# Varying a nanobody against a Devosia DUF952 protein

The target was a DUF952 domain-containing protein from Devosia.

Target sequence: MVYKIVSPGVWRLAQSSTAVPPMPVDQADGFIHLSTARQLNETLALHFAGRSEVVLLAVITSQIAGDLKWETSRGGDLFPHLYGVLPSQAIAWHQQIAVAVDGTCALPERVR

Starting nanobody, numbered sequentially rather than by an antibody scheme: EVQLVESGGGLVQAGGSLRLSCVASGINSNLNSVAWYRQPPGNERDWVATIYKGSTFYADSVKGRFTVSRDNAKNTLYLQMNSLEPEDTATYYCWDDDRDIWGQGTLVTVSS

In silico complex, binder last:
């Protein structure tokens, strides 16, 4: 599993679409930013602090493997980048979460 | 309560130009991460253009013909559409990523 964080409005659009729309950062960088389970807390703290509602998407890695690249990003770590479409059918599950103003978040137990 | 209201849609001949506006009401904050999407009749909503961290980004289908801009003093996002084609016929929506709000849309019809 890799994970995508989206706004609730983007997720609502994805539910009636064949693809999850890219977030503005994805449009800017030319690929869809994904995270591993271990990378989620830092990503949420750095980029989503104070968002009372975001949606965590669990992405089936095998459904995107052809366009998935692991590239150095924040802190020199390898991050999964999707150079292509994120199909709505690749989403195994979703969950709305809140990120506190200090950047802390309670992740679901199934994030592994 | 924050609302986005699009305007400036209408009927235009192929090759023509049109300028869309999106006014954010109920806020005094900058529009930092904002986008235009469009939904052609009977189709999914597609990304058009984004302002993110002061830079502009465009879908390939509109690059060179459309220009997105903003006026923060007026809390307004603009989309200048030139060299319009029948394939540009759609309802155009603005979206504020930071607040996760969408406008109601403005219809653009391009006749041949």
């Amino acid at each position: 599993m890799v994970y995508k964080i989206v706004s609730p409005g983007v997720w609502r659009l994805a539910q009636s679409s064949t693809a999850v729309p890219p977030m503005p950062v994805d449009q800017a960088d030319g690929f869809i930013h994904l995270s591993t389970a271990r990378q989620l807390n830092e990503t949420l703290a750095l980029h989503f602090a104070g968002r009372s509602e975001v949606v965590l998407l669990a992405v089936i890695t095998s459904q995107i493997a052809g366009d998935l690249k692991w590239e150095t990003s924040r802190g020199g770590d390898l991050f999964p980048h999707l150079y292509g479409v994120l199909p709505s059918q690749a989403i195994a599950w979703h969950q709305q979460i809140a990120v506190a103003v200090d950047g802390t978040c309670a992740l679901p137990e199934r994030v592994r | 309560e924050v609302q986005l209201v699009e305007s400036g849609g209408g009927l235009v001949q192929a090759g023509g130009s049109l300028r869309l506006s999106c006014v954010a009401s109920g806020i005094n904050s900058n529009l930092n991460s904002v986008a235009w999407y469009r939904q052609p009749p009977g189709n999914e909503r597609d990304w058009v253009a984004t302002i993110y961290k002061g830079s502009t980004f465009y879908a390939d289908s509109v690059k060179g013909r459309f220009t997105v801009s903003r006026d923060n003093a007026k809390n307004t996002l603009y989309l200048q559409m030139n060299s319009l084609e029948p394939e540009d016929t759609a309802t155009y929506y603005c979206w504020d990523d930071d607040r996760d709000i969408w406008g109601q849309g403005t219809l653009v019809t391009v006749s041949s």

Every structure and outcome described here came from a computer prediction of the interface, and none was measured in a lab.

## 1. F57K

The first change put lysine in place of Phe57, a residue in the nanobody's CDR2 loop that rested against the target's Ala28. The variant underperformed the starting design in silico and was dropped. Its placement on the target was uncertain. A flexible, charged side chain probably made a poorer cover for alanine's methyl group than a flat ring did.

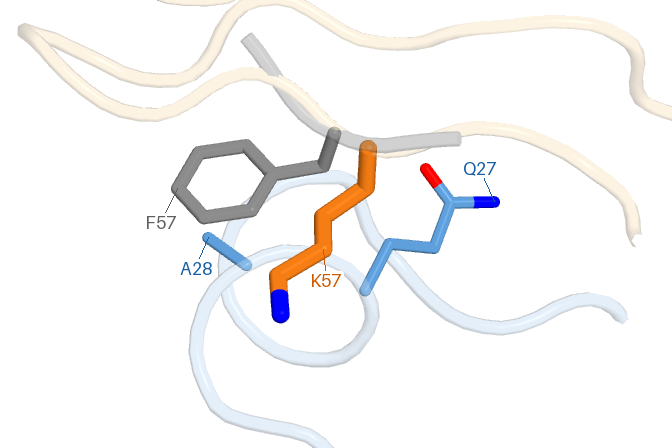
F57K near the target's Gln27 and Ala28, with the old side chain in gray, the new one in orange and target residues in blue. Throughout, dashed lines are the polar contacts of just the one model drawn; some don't hold up in repeat predictions, and the text doesn't count them.

## 2. D98Y

Asp98, in the binder's CDR3, only grazed the target's Arg51 and was changed to tyrosine. This variant outperformed the starting design in silico, becoming the best design so far. Tyr98 also made only glancing contact with Arg51, so the contacts did not explain the gain.

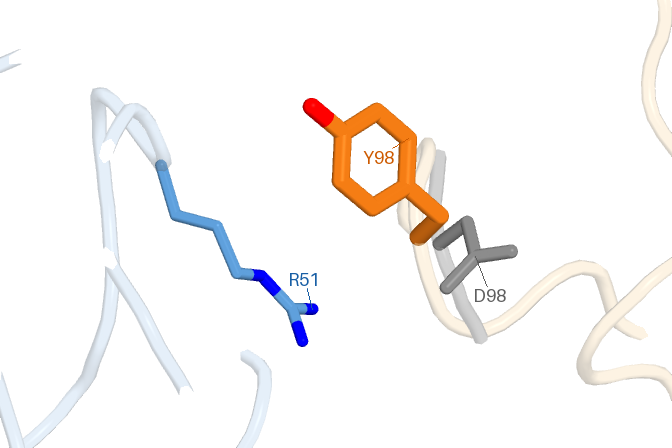
D98Y beside the target's Arg51.

## 3. S33V

In CDR1, valine replaced Ser33, which lay just within reach of the target's Pro24. The result underperformed the best design so far by a wide margin in silico, and serine stayed. No reliable complex emerged. Valine's branched side chain may have crowded its neighbors, or the serine hydroxyl may have helped shape the loop.

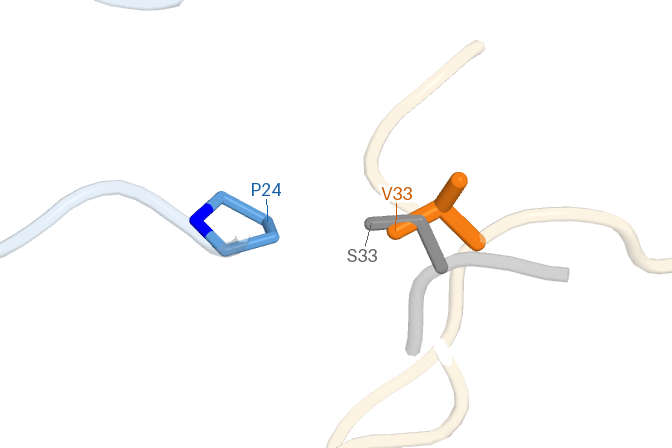
S33V next to the target's Pro24.

## 4. D97N

Asp97 in CDR3 was changed to asparagine. The aspartate had hydrogen-bonded to the target's Ser7, leaned on Pro24, and held Arg51 through both a salt bridge and a backbone hydrogen bond.

In silico, the variant underperformed badly and was discarded. It had no well-defined position on the target. Asparagine has nearly the shape of aspartate but no charge, which suggested that the pairing with the positive Arg51 was important.

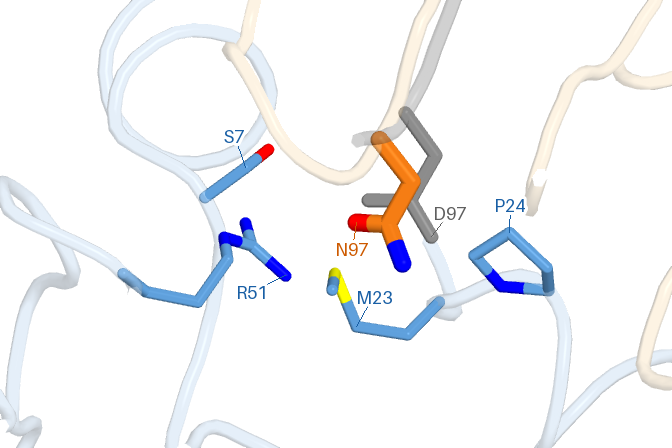
D97N among the target's Ser7, Met23, Pro24 and Arg51.

## 5. Y52L

Leucine took the place of Tyr52, a CDR2 residue lying across Pro24, Val25 and Ala28 on a target helix. The variant heavily underperformed in silico, so tyrosine was retained. The prediction offered no dependable new contacts. Leucine is hydrophobic too, but it probably lacked the reach and broad face needed to span this patch.

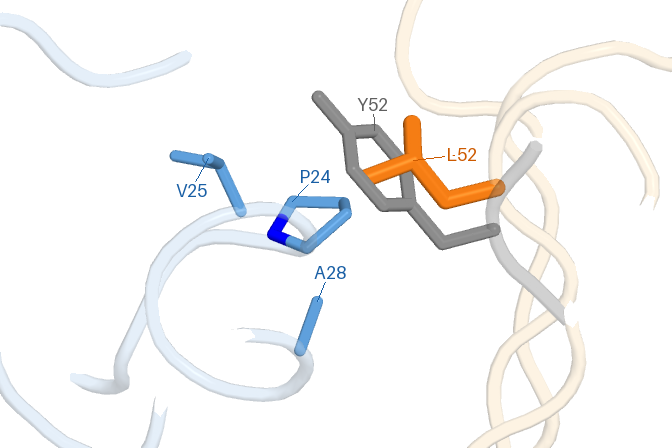
Y52L against the target's Pro24, Val25 and Ala28.

## 6. D100S

Serine replaced Asp100 in CDR3. On another target helix, the aspartate had touched Pro8, hydrogen-bonded to the Gly9 backbone and formed a salt bridge with Arg12. The variant outperformed the best design so far in silico, and D100S was carried forward with D98Y.

Ser100 kept the bond to Gly9 but gave up the other contacts. Elsewhere in the binder, Trp95 now touched the target's Gly9, Asp97 gained a backbone hydrogen bond to Ser7, and Trp102 bonded to the Gly9 backbone, while Thr50 and Trp95 lost contact with Pro24. The smaller residue may have let the nanobody settle closer to Gly9, outweighing a salt bridge that had to compete with water.

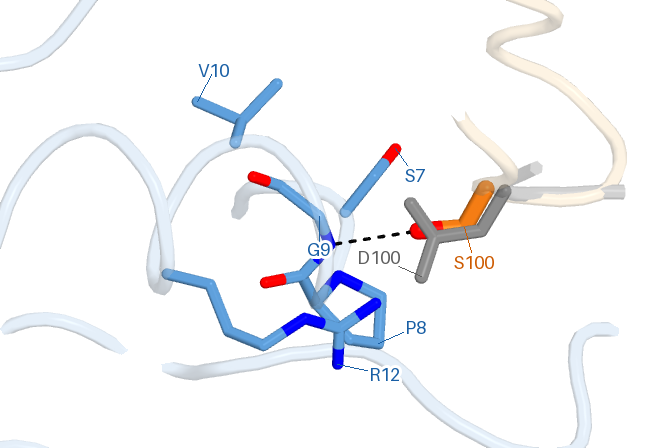
D100S with the target's Ser7, Pro8, Gly9, Val10 and Arg12.

## 7. F57L

The binder's Phe57, still resting on the target's Ala28, was changed to leucine. This variant underperformed sharply in silico and was set aside. It could not be placed on the target with confidence. Since neither lysine nor leucine had stood in for phenylalanine, the ring's shape seemed to matter beyond its hydrophobicity.

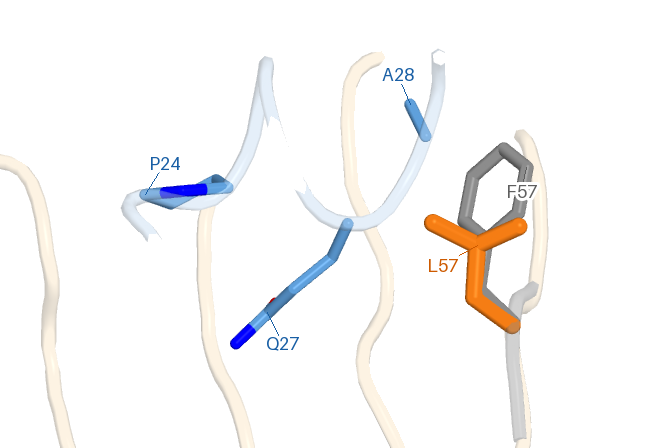
F57L laid onto the earlier design's pose, near the target's Pro24, Gln27 and Ala28.

## 8. S100T

Threonine was substituted for the binder's Ser100, which hydrogen-bonded to the backbone of the target's Gly9. In silico, the variant greatly underperformed the best design so far, and serine remained. No convincing arrangement was predicted. Threonine keeps the hydroxyl but branches right beside the backbone, unlike serine or aspartate, and its extra methyl may have crowded the site or altered the loop.

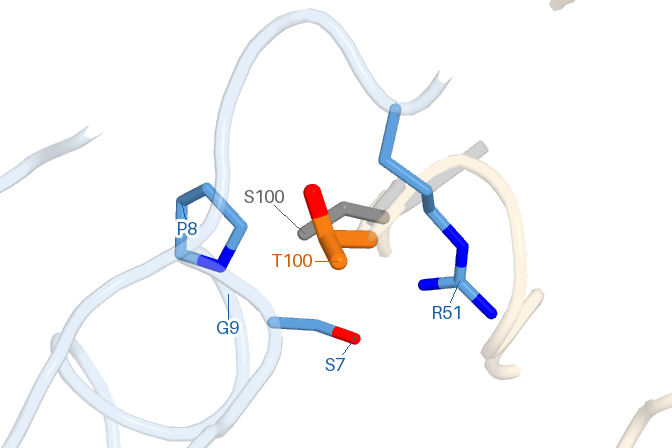
S100T superimposed on the earlier design's pose, with the target's Ser7, Pro8, Gly9 and Arg51.

## 9. W95F

Trp95 in CDR3, which sat against the target's Ser7, Gly9 and Val10, became phenylalanine. The variant outperformed by a large margin in silico and took over as the best design so far.

Phe95 stayed on Gly9 and Val10 but no longer reached Ser7. The binder's Ser100 gained a backbone hydrogen bond to the target's Arg12, while Asp97 lost its backbone bond to Ser7. The smaller ring plausibly fitted the helix surface more comfortably while still providing a nonpolar face.

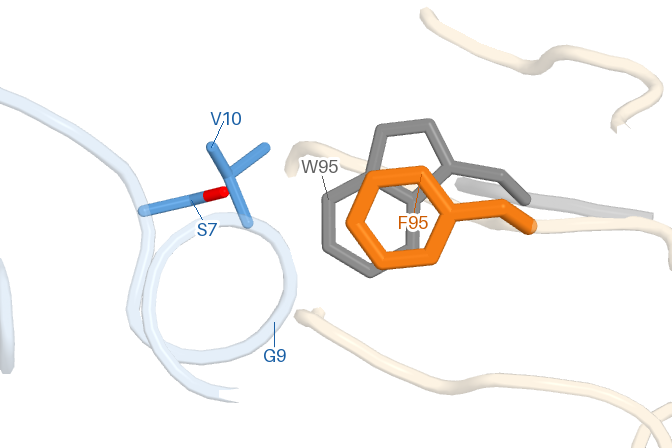
W95F beside the target's Ser7, Gly9 and Val10.

## 10. Y52I and S100Y

This variant combined isoleucine at binder position 52 with tyrosine at 100. Tyr52 had covered the target's Pro24 and Val25, while Ser100 had touched Pro8 and made hydrogen bonds with Gly9 and Arg12.

The pair underperformed severely in silico, and neither change was kept. The complex was too uncertain to interpret. Removing a ring at 52 and adding bulk at 100 could each have hurt, but their effects could not be separated.

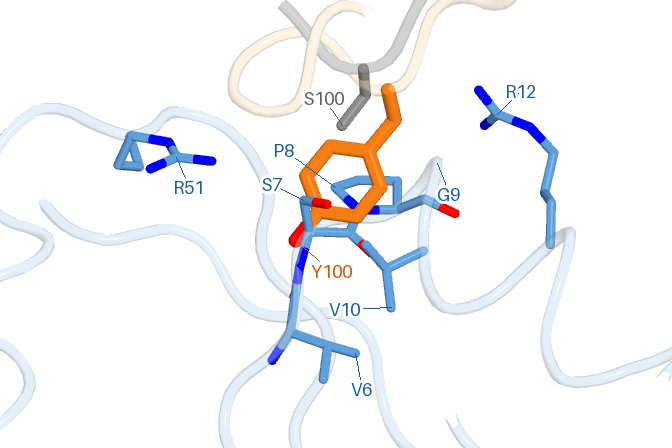
S100Y laid onto the earlier design's pose, among target residues including Pro8, Gly9 and Arg12.

## 11. S100F

Here the binder's Ser100, with its contacts to the target's Pro8, Gly9 and Arg12, was changed on its own to phenylalanine. By a wide margin, the variant underperformed in silico and was dropped. It found no clear seat on the target. Phenylalanine's side chain cannot hydrogen-bond to Gly9, and it was probably too large for a spot so near the target's backbone.

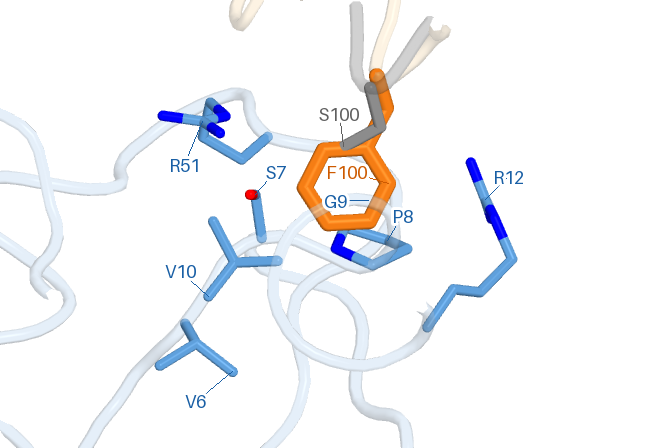
S100F overlaid on the earlier design's pose, near target residues including Ser7, Pro8, Gly9 and Arg12.

## 12. T50Q and Y98H

Thr50 in CDR2, which hydrogen-bonded to the target's Gln27, became glutamine. Tyr98 in CDR3, by now lying against the target's Arg51, became histidine. The variant outperformed the best design so far in silico, and both changes were carried forward.

Gln50 hydrogen-bonded to the backbone of Pro24 and nestled against Pro24 and Gln27. His98 stayed on Arg51, and the binder's framework residue Trp47 lost its hydrogen bond to Gln27. Glutamine's longer reach was a plausible source of the gain, but neither change was tested alone.

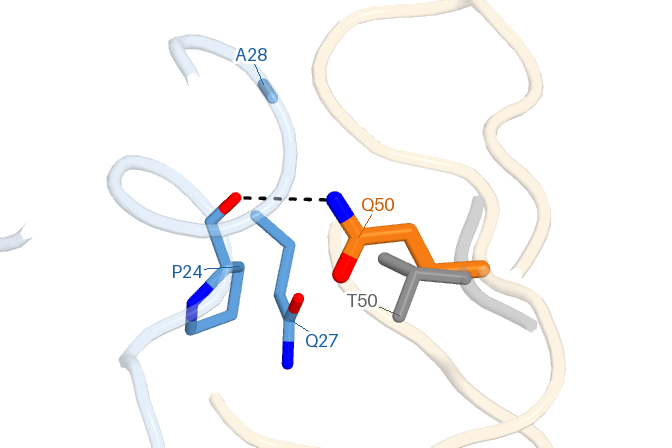
T50Q with the target's Pro24, Gln27 and Ala28.

## 13. D97F

Phenylalanine replaced the binder's Asp97, which still linked the target's Ser7, Pro24 and Arg51. The variant underperformed drastically in silico, so aspartate stayed. No trustworthy new contacts were predicted. A ring can suit proline, but this one could supply neither the salt bridge to Arg51 nor the side-chain hydrogen bond to Ser7, a likely reason for the loss.

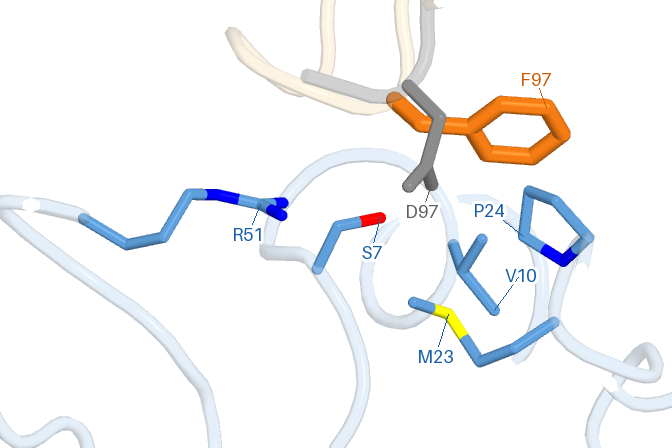
D97F laid onto the earlier design's pose, with the target's Ser7, Val10, Met23, Pro24 and Arg51.

## 14. D97N

Asparagine was tried at binder position 97 in a design that had acquired Gln50, Phe95, His98 and Ser100 since variant 4. Asp97 had the same target partners: Ser7, Pro24 and Arg51. In silico, the variant again underperformed badly and was not kept. Its position on the target was unresolved, suggesting that the intervening changes had not made the negative charge dispensable.

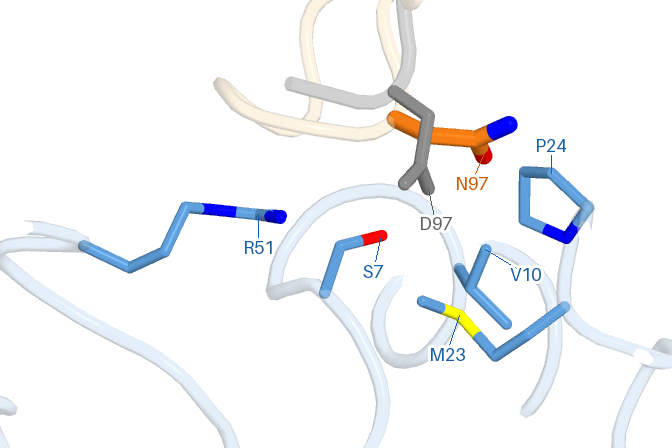
D97N superimposed on the earlier design's pose, near target residues including Ser7, Pro24 and Arg51.

## 15. D97Y

The binder's Asp97, bonded to the target's Ser7 and Arg51 and touching Pro24, was changed to tyrosine. This variant strongly underperformed the best design so far in silico and was discarded. The prediction settled on no firm arrangement. Tyrosine can form hydrogen bonds, but its neutral hydroxyl sits at the far end of a large ring and probably could not mimic a short carboxylate.

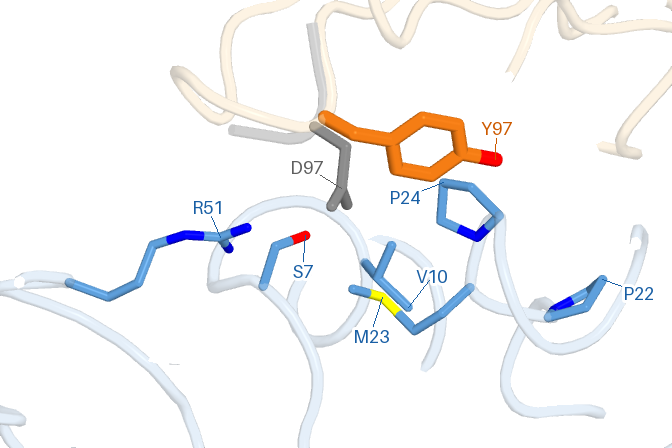
D97Y among the target's Ser7, Val10, Pro22, Met23, Pro24 and Arg51.

## 16. S100T

Threonine replaced the binder's Ser100, this time with Gln50, Phe95 and His98 present. Besides its bond to the target's Gly9, the serine now touched Pro8 and made a backbone hydrogen bond to Arg12. The variant underperformed by a large margin in silico, leaving serine in place. As in variant 8, the complex was uncertain, consistent with a site that tolerated the extra methyl poorly.

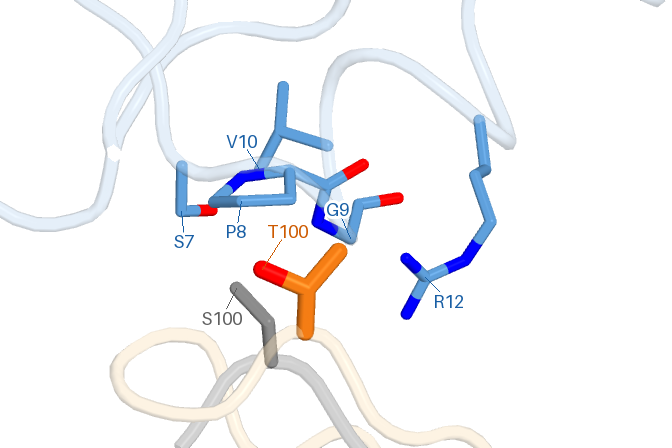
S100T overlaid on the earlier design's pose, with the target's Ser7, Pro8, Gly9, Val10 and Arg12.

## 17. F57T and H98W

The binder's Phe57, on the target's Ala28, became threonine, and its His98, on the target's Arg51, became tryptophan. In silico, the combination heavily underperformed the best design so far, and both changes were dropped.

Thr57 made no consistent contact with the target. Trp98 lay against Phe48 and Arg51 and formed a backbone hydrogen bond to Arg51, so added contacts at one position did not ensure a better design. Uncovering Ala28 was a plausible cause, given the earlier changes at 57, though the tryptophan could also have contributed.

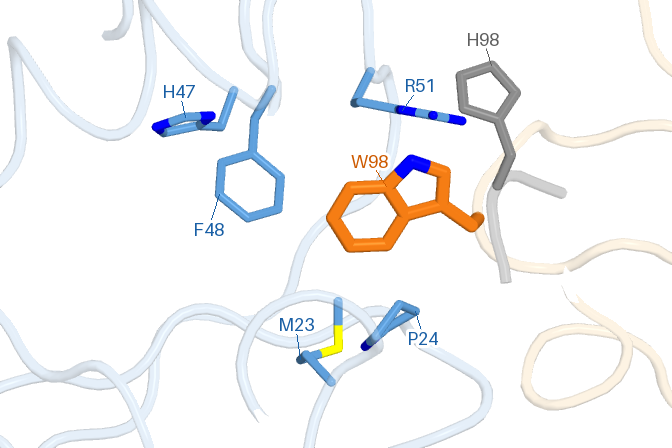
H98W near the target's Met23, Pro24, His47, Phe48 and Arg51.

## 18. D97H

Histidine was substituted for the binder's Asp97, the partner of the target's Ser7, Pro24 and Arg51. The variant underperformed severely in silico, and aspartate was retained. No credible placement emerged. Histidine is polar, but it is bulkier than aspartate and normally neutral or positive, so it presumably could not replace the attraction to Arg51.

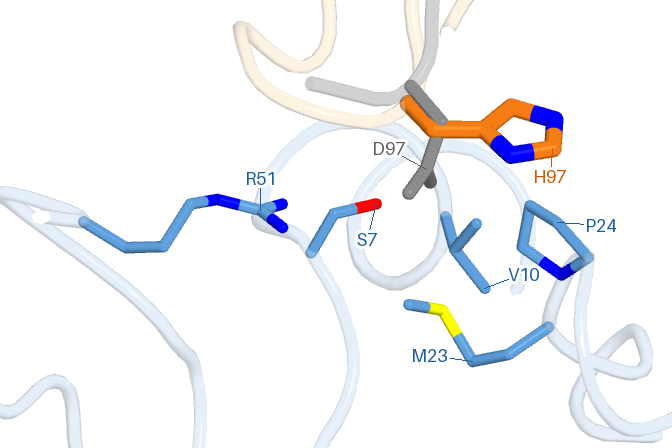
D97H laid onto the earlier design's pose, beside target residues including Ser7, Pro24 and Arg51.

## The final design and what the predictions favor

The best design overall was variant 12, which carried T50Q, W95F, D98H and D100S relative to the start. It far outperformed the starting nanobody in silico, and its interface was predicted with confidence.

Final sequence: EVQLVESGGGLVQAGGSLRLSCVASGINSNLNSVAWYRQPPGNERDWVAQIYKGSTFYADSVKGRFTVSRDNAKNTLYLQMNSLEPEDTATYYCFDDHRSIWGQGTLVTVSS

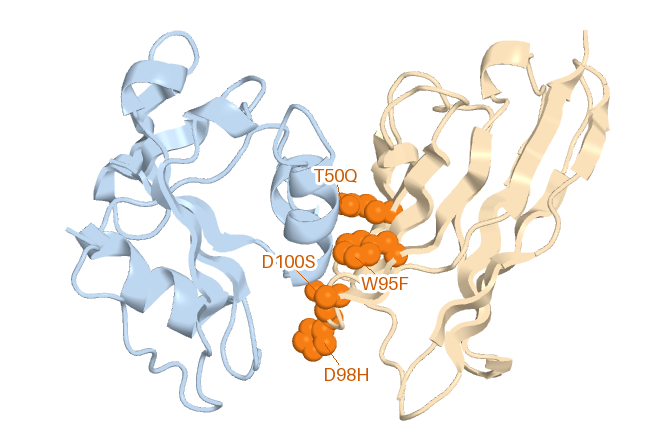
The whole final complex, with the target in pale blue, the binder in pale orange and the side chains that differ from the start as orange spheres.

At the target's Ser7 and Arg51, the predictions favor a short, negatively charged side chain, the binder's Asp97. Asparagine, histidine, phenylalanine and tyrosine all fared far worse. Neighboring position 98 appeared more tolerant: tyrosine improved on aspartate, and histidine was part of a successful pair.

On the target helix bearing Pro24, Val25, Gln27 and Ala28, they favor aromatic cover from the binder's Tyr52 and Phe57. Gln50 added a hydrogen bond to the helix backbone, although its benefit was only seen together with His98.

On the target helix running from Pro8 to Leu13, they favor phenylalanine over tryptophan at binder position 95, and a small hydrogen-bonding serine at 100. Framework residues, which were never varied, completed the modelled interface: the binder's Tyr37, Arg45 and Trp102 met the target's Leu13, Glu44 met Ser17 and Thr18, and Trp47 met Gln27.

For better predicted binding, the changes to avoid are removing the charge at binder position 97, trading the rings at 52 or 57 for non-aromatic side chains, putting valine at 33, and placing threonine or a bulky ring at 100.